The target is a gamma-glutamylcyclotransferase from a Chloroflexia bacterium: MTDDSNTYGFLFGADMEPGKIRRNPLTSESRFVSIGSISPTSVTEVGLLLPEVDEIWGLVVTLPRADSTLNYPRTSVTLRSGTVVQAALLTDTASFGTVEDIVAEAYYWELPRAWREALEGKADT

The starting binder is a nanobody (VHH): QVQLVESGGGLVQAEGSLRLSCLVSGDTFSSYAVGWYRQAPGKQREFVARITPFGNTEYADSVRGRFTISKDNSKKTLYLQMGSLQPEDTAVYYCRLYSPGLYWGQGTQVTVSS

Folding the sequences together gives this model.
Amino acid sequence: MTDDSNTYGFLFGADMEPGKIRRNPLTSESRFVSIGSISPTSVTEVGLLLPEVDEIWGLVVTLPRADSTLNYPRTSVTLRSGTVVQAALLTDTASFGTVEDIVAEAYYWELPRAWREALEGKADT
Amino acid sequence: QVQLVESGGGLVQAEGSLRLSCLVSGDTFSSYAVGWYRQAPGKQREFVARITPFGNTEYADSVRGRFTISKDNSKKTLYLQMGSLQPEDTAVYYCRLYSPGLYWGQGTQVTVSS
Repeated sequence: MTDDSNTYGFLFGADMEPGKIRRNPLTSESRFVSIGSISPTSVTEVGLLLPEVDEIWGLVVTLPRADSTLNYPRTSVTLRSGTVVQAALLTDTASFGTVEDIVAEAYYWELPRAWREALEGKADT
Repeated sequence: QVQLVESGGGLVQAEGSLRLSCLVSGDTFSSYAVGWYRQAPGKQREFVARITPFGNTEYADSVRGRFTISKDNSKKTLYLQMGSLQPEDTAVYYCRLYSPGLYWGQGTQVTVSS
């Protein structure tokens, strides 16, 4: 019996806003899996807009169709459990948003406190 | 445009109690986290307490057990019940809404005399 493989996506920044998730055809039927983190080196062009940190936190979701992610780069995501999965990186510099928007979503999704506070510090400067 | 208005500050003797309120305009109050910060003279603003849309609460270690954060979504009001107040709690208290744009209130003064 062949088990269906999960197709994972990773969202961070303003892409985590619930209305945006619902309106985007790529994510509108996604299912939340866990919060998770990626290395800043996976997103170097976005990392200049964030505080200097060891990890970037966001949302891991399952996507209903594996072929919907063919054009997206892949990255290793460490789930809150410590499990590592491969996910399509769905957020880029065009969809990332402002630091203020990112702080709001980090608090909404209850991302780790140290991460939320680092972002808040960046927004306040 | 969101506005936050704090009230309930004042002068109180040590070991006393106060209840702060923060009225939030607009439709985002129930959807985002809200919290309290304070700033004593000559010090940086510091976190006091926070409550999420799901009811989960966080407290600074210095106030845990003495302060209680709560909210009433129907009144769009955030509360901070402060007990066992000490002179070190003297500060301007600010509420913050963690909706996009990030918003502060104007602050309310709490002064605790010995």

The site is a mostly helical surface running from Glu100 to Asp124 of the target. It is rich in acidic residues but also presents Val103, Ala104, Tyr107, Tyr108 and the basic Arg113 and Arg116. The nanobody meets it with all three CDRs and part of its framework. Numbering is sequential along each chain rather than by an antibody scheme.

All structures and binding effects described here are computational predictions, not experimental measurements. Each round is compared with the baseline, the best design up to that point.

## Round 1: T52Y, N56Y, G101R

Together, T52Y, N56Y and G101R count as a large loss for predicted binding. In the baseline, CDR2 residues Thr52 and Asn56 hydrogen-bond to target Glu110, while Gly101 in CDR3 grazes target Glu100 and Asp101. The variant cannot be placed reliably, and no single mutation can be blamed.

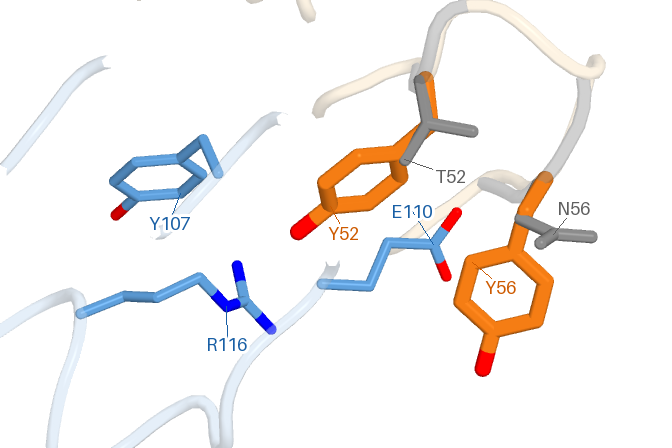
T52Y and N56Y overlaid on the baseline pose near target Tyr107, Glu110 and Arg116, with old side chains gray, new ones orange and target residues blue. In every panel, a dashed line is a polar contact in that particular model; the description keeps to bonds found in a majority of the models.

## Round 2: R50K, N56Y, L102V

If we introduce R50K, N56Y and L102V, we see much looser predicted binding. Arg50 in CDR2 lies against target Tyr107 and forms a salt bridge with Glu117, and Leu102 in CDR3 rests on target Glu100 and Val103. Both shorter replacements may fall short of these partners, but the pose is uncertain. N56Y, shared with round 1, is also a suspect.

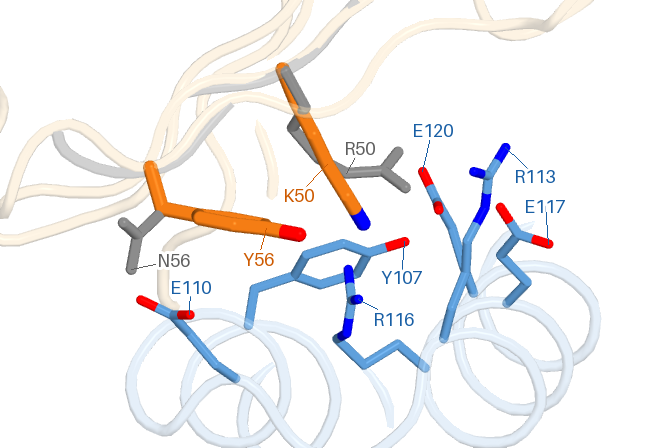
R50K and N56Y overlaid on the baseline pose near target Tyr107, Glu110 and Glu117.

## Round 3: R96F

R96F probably leaves the nanobody binding far less tightly, according to the model. Arg96 in CDR3 forms salt bridges with target Glu120 and Asp124. No dependable pose emerges with phenylalanine, plausibly because a nonpolar ring offers these carboxylates neither charge nor hydrogen bonds.

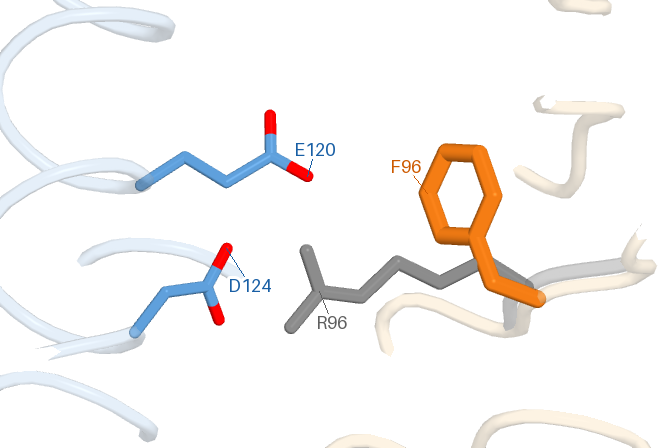
R96F overlaid on the baseline pose beside target Glu120 and Asp124.

## Round 4: Y59E

Y59E pushes predicted binding essentially nowhere. Tyrosine and glutamate alike only brush target Arg113 from this CDR2 position, so the new charge appears too peripheral to matter. The baseline keeps Tyr59.

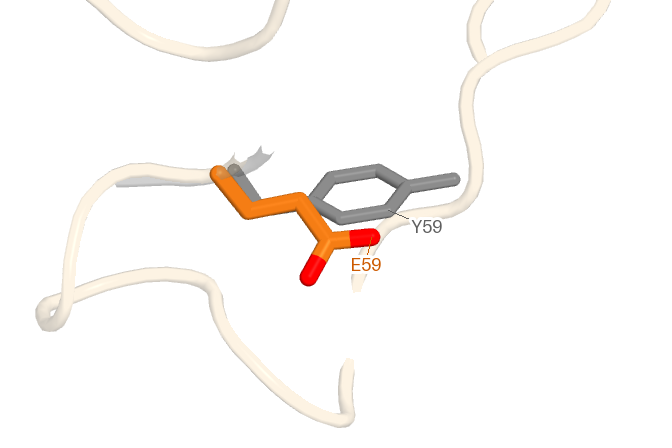
Y59E, with no target residue close enough to be drawn.

## Round 5: Y32D, Y59D, R96G

The combination of Y32D, Y59D and R96G is a large predicted loss, with no reliable pose. Glycine cannot make the salt bridges of Arg96, echoing round 3. However, the variant also replaces Tyr32, which touches target Ala104 from CDR1, and adds negative charge opposite an acidic site, so the cause may be shared.

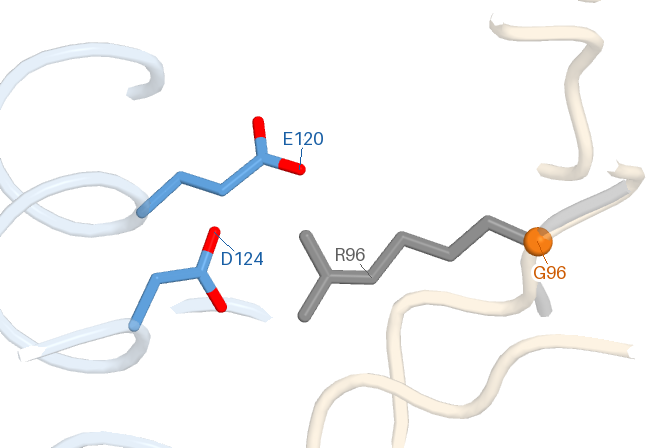
R96G overlaid on the baseline pose beside target Glu120 and Asp124.

## Round 6: L102F

L102F ranks as a heavy loser for modelled binding. Leucine fits against target Glu100 and Val103, whereas the phenylalanine variant has no trustworthy placement. Both are hydrophobic, which suggests that the larger, rigid ring is the wrong shape.

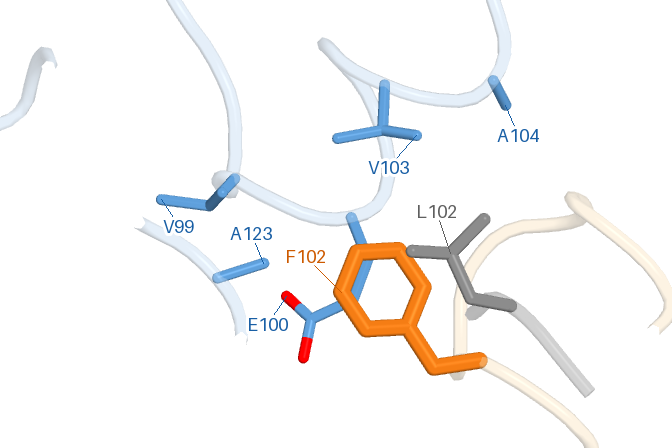
L102F near target Glu100, Val103, Ala104 and Ala123.

## Round 7: L102M

With L102M, we see looser predicted binding, though the drop is smaller than with phenylalanine. The pose is again uncertain. Flexible methionine may adapt better than a ring without reproducing the branched fit of leucine against target Val103.

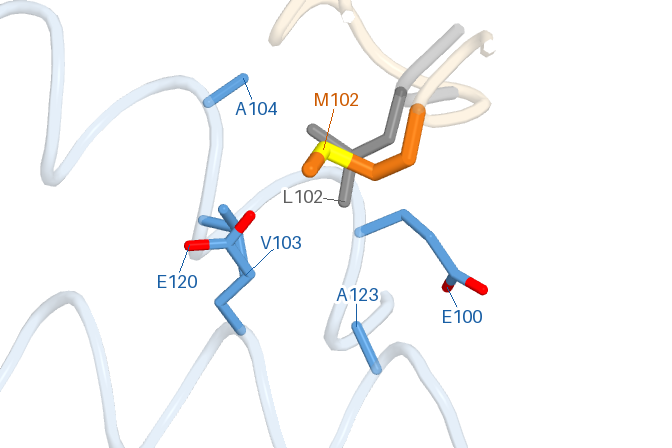
L102M near target Glu100, Val103 and Ala104.

## Round 8: F54L

F54L is expected to leave the nanobody binding about as tightly. Phe54 in CDR2 skims target Tyr108 and Glu110, and leucine settles more closely against Glu110. This edge position seems tolerant, and the baseline is unchanged.

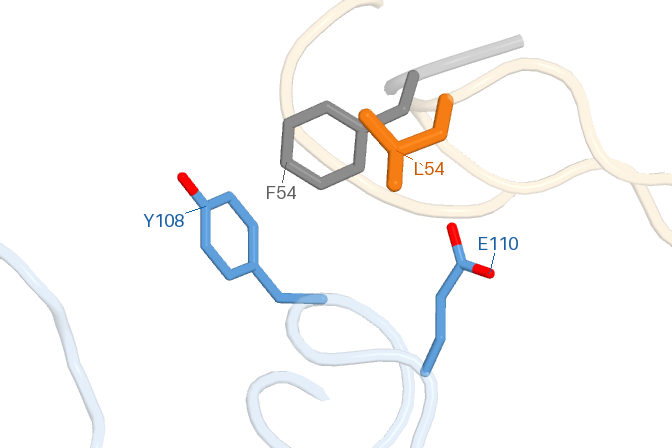
F54L beside target Tyr108 and Glu110.

## Round 9: A33L

A33L pushes predicted binding sharply downward. The methyl group of Ala33 in CDR1 sits directly against target Tyr107. The leucine variant cannot be positioned with confidence, perhaps because there is little room for more bulk.

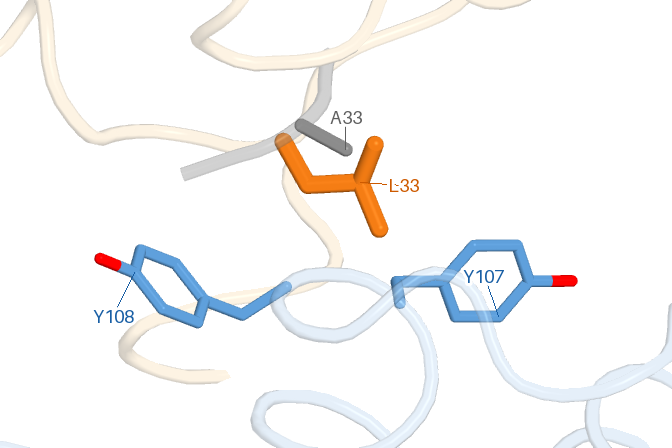
A33L overlaid on the baseline pose beside target Tyr107 and Tyr108.

## Round 10: T52S, Y98R, L102F

T52S, Y98R and L102F together are a large loss for computed binding. They alter the contact of Thr52 with target Glu110, that of CDR3 residue Tyr98 with target Tyr107 and Glu120, and the fit of Leu102. No firm pose results. Since L102F is very damaging alone, little can be inferred about the others.

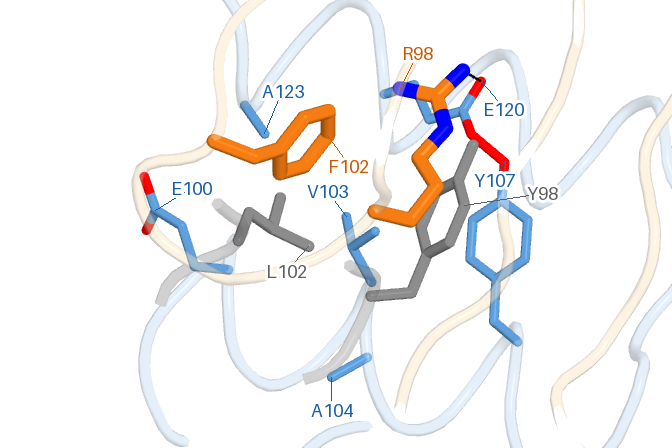
Y98R and L102F near target Val103, Tyr107 and Glu120.

## Round 11: Y98K

Y98K counts as a major setback for predicted binding, and its pose is unresolved. Lysine might seem a natural partner for target Glu120, but Tyr98 also covers target Tyr107. A charged group probably substitutes poorly for that nonpolar contact.

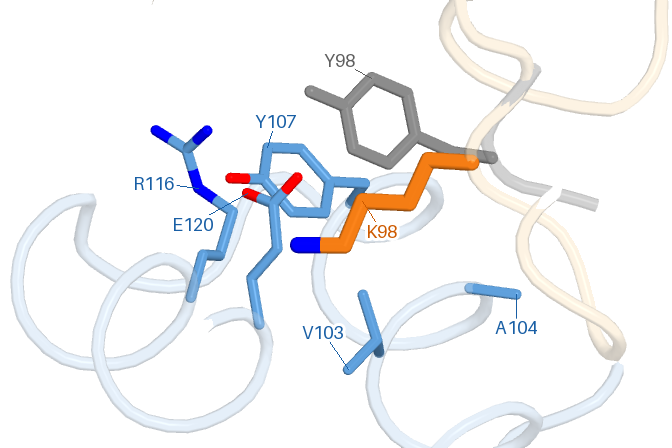
Y98K overlaid on the baseline pose near target Tyr107 and Glu120.

## Round 12: R50Q

If we introduce R50Q, predicted binding becomes much looser, with no convincing pose. Glutamine removes a positive charge from the vicinity of target Arg113 and Arg116, but it cannot form the salt bridge with Glu117. That bridge and the contact of arginine with target Tyr107 apparently outweigh any repulsion.

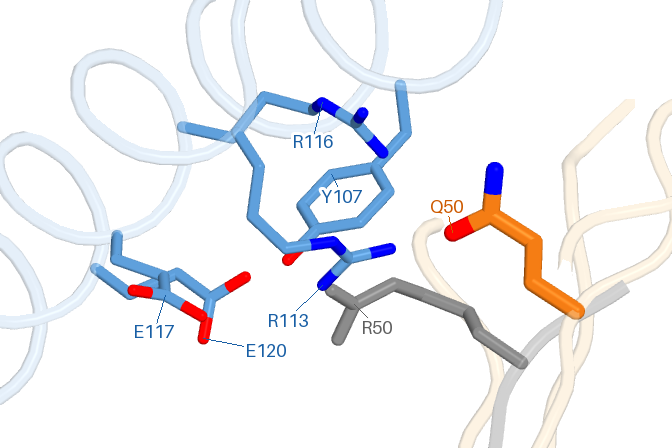
R50Q among target Tyr107, Arg113, Arg116 and Glu117.

## Round 13: S31I, Y32F, R50Y

S31I, Y32F and R50Y are predicted to leave the nanobody binding far less tightly. In CDR1, Ser31 only grazes target Tyr108, and Tyr32 loses just its hydroxyl. Giving up the Arg50 salt bridge could suffice, as round 12 suggests, but the mutations are not separated and the placement is unreliable.

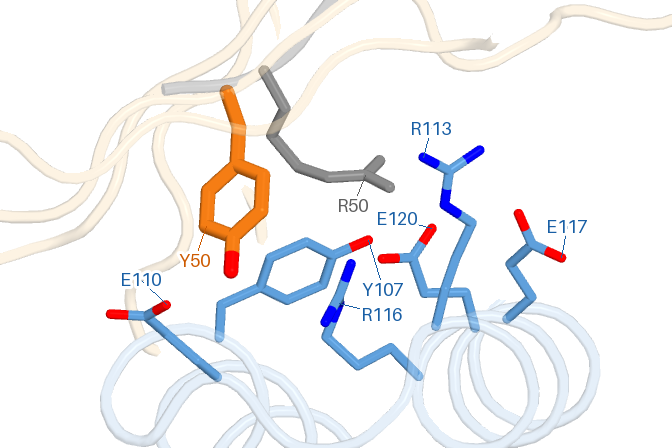
R50Y among target Tyr107, Arg113, Arg116 and Glu117.

## Round 14: Y98R

Y98R on its own drives modelled binding steeply downward. As with lysine, no credible pose is found. This supports the inference that a cation is unsuitable beside target Tyr107 at this position, despite nearby Glu120.

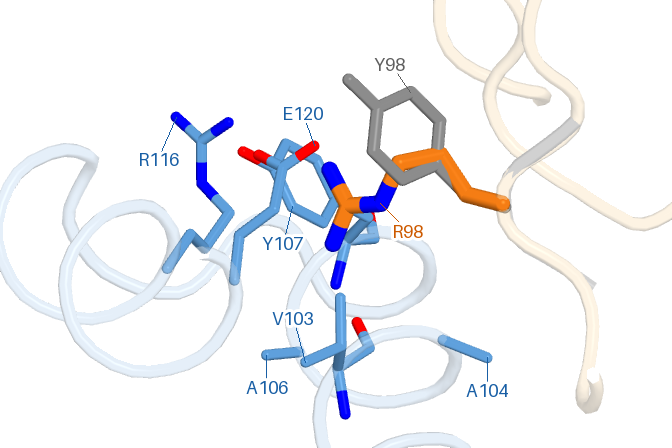
Y98R overlaid on the baseline pose near target Tyr107 and Glu120.

## Round 15: P100H

P100H is a clear gain for predicted binding. Pro100 in CDR3 rests only on target Ala104. Histidine keeps that contact and also lies against target Asp101 and Glu105, hydrogen-bonding to both. Its polar ring probably helps by engaging acids to which proline cannot donate a hydrogen bond. P100H enters the baseline.

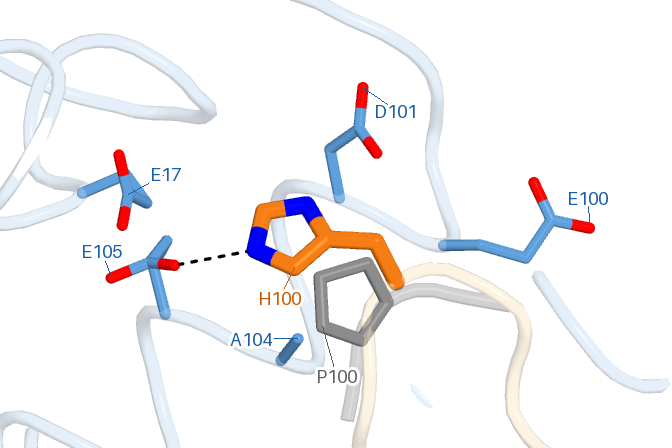
P100H near target Asp101, Ala104 and Glu105.

## Round 16: T52F

T52F ranks as a strong winner for predicted binding. Phenylalanine gives up the threonine hydrogen bond to target Glu110 but spreads across Tyr107, Glu110 and Arg116, and the binder's Arg50 gains a hydrogen bond to target Tyr107. Broader packing appears to outweigh the lost bond, so the round 1 result need not reflect the ring at position 52. T52F is carried forward.

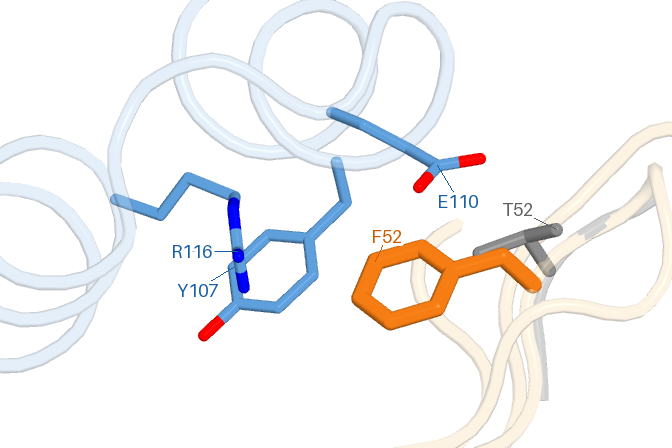
T52F beside target Tyr107, Glu110 and Arg116.

## Round 17: P53R, Y59E, Y98L

If we introduce P53R, Y59E and Y98L, we see tighter predicted binding. Arg53 in CDR2 keeps the contact of proline with target Tyr108 and adds a hydrogen bond to its backbone. Glu59 remains marginal. Leu98 stays against target Tyr107 but loses the packing and hydrogen bond that Tyr98 makes with Glu120 in the baseline.

Elsewhere, the binder's Tyr32 gains packing against target Ala104 and Glu105 and a hydrogen bond to the latter, while its Phe54 and Asn56 lose packing with target Tyr108 and Glu110, respectively. No mutation can be credited alone, although position 98 evidently tolerates a nonaromatic hydrophobe. All three join the baseline.

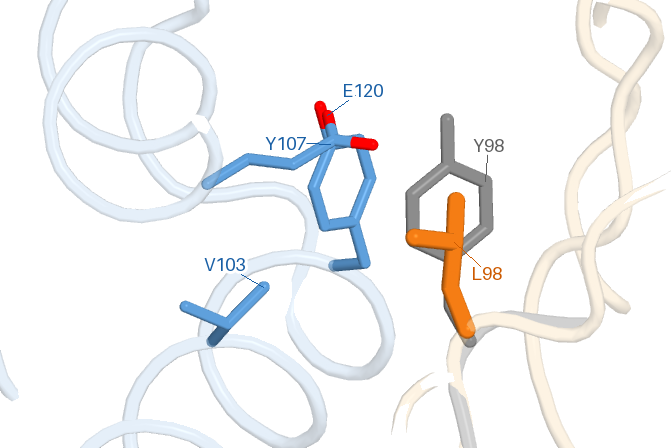
Y98L near target Val103, Tyr107 and Glu120.

## Round 18: Y32L, A33W, E59D

Y32L, A33W and E59D are expected to leave the nanobody binding much less tightly. Leu32 retains target Ala104 but loses Tyr108 and Glu105, including the hydrogen bond. Trp33 reaches beyond target Tyr107 to Glu120, Asp59 forms a backbone hydrogen bond with target Arg113, and Leu98 gains contact with target Val103 and Ala104.

Meanwhile, the binder's Phe52 loses its packing with target Glu110 and Arg116, and framework Tyr37 its packing with target Glu120. Bulk at position 33 may displace these neighbours, consistent with round 9, but that effect is not isolated. None of these mutations is kept.

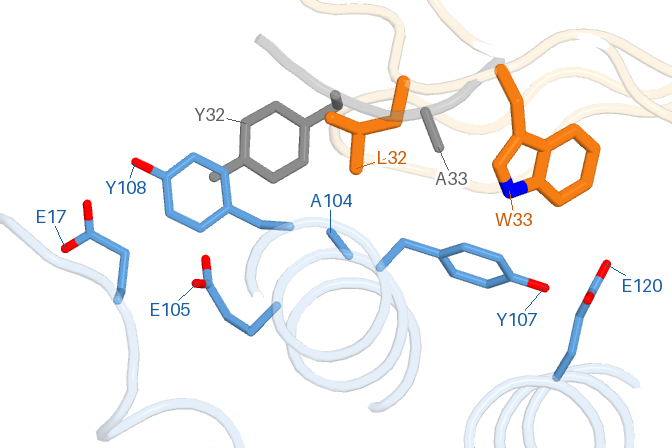
Y32L and A33W near target Ala104, Glu105, Tyr107, Tyr108 and Glu120.

## The resulting design

The best design comes from round 17 and carries T52F, P53R, Y59E, Y98L and P100H. Its interface is modelled with confidence, and it is predicted to bind far better than the starting nanobody.

Its sequence is: QVQLVESGGGLVQAEGSLRLSCLVSGDTFSSYAVGWYRQAPGKQREFVARIFRFGNTEEADSVRGRFTISKDNSKKTLYLQMGSLQPEDTAVYYCRLLSHGLYWGQGTQVTVSS

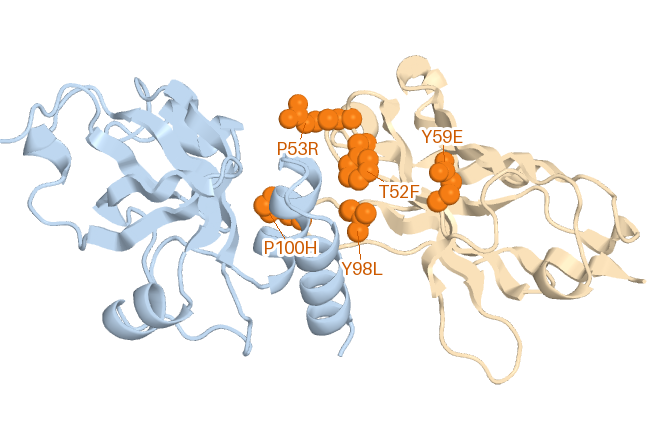
The final complex, with the target pale blue, the binder pale orange and side chains that differ from the start as orange spheres.

The predictions favor close packing around target Tyr107, flanked by polar partners for the acidic residues. On the binder, this means a small side chain at 33, phenylalanine at 52, and an uncharged hydrophobe such as leucine or tyrosine at 98. Arg50 and Arg96 supply salt bridges to target Glu117, Glu120 and Asp124, His100 hydrogen-bonds to target Asp101 and Glu105, and Leu102 fits against target Val103.

The binder's Tyr32, Tyr37, Arg53, Asn56 and Glu58 add polar contacts with target Glu105, Glu120, the Tyr108 backbone, Glu110 and Arg116, respectively, though none is tested alone. Binder positions 54 and 59 appear permissive. The predictions argue against enlarging Ala33, neutralizing Arg50 or Arg96, placing a cation at 98, or exchanging Leu102 for phenylalanine or methionine.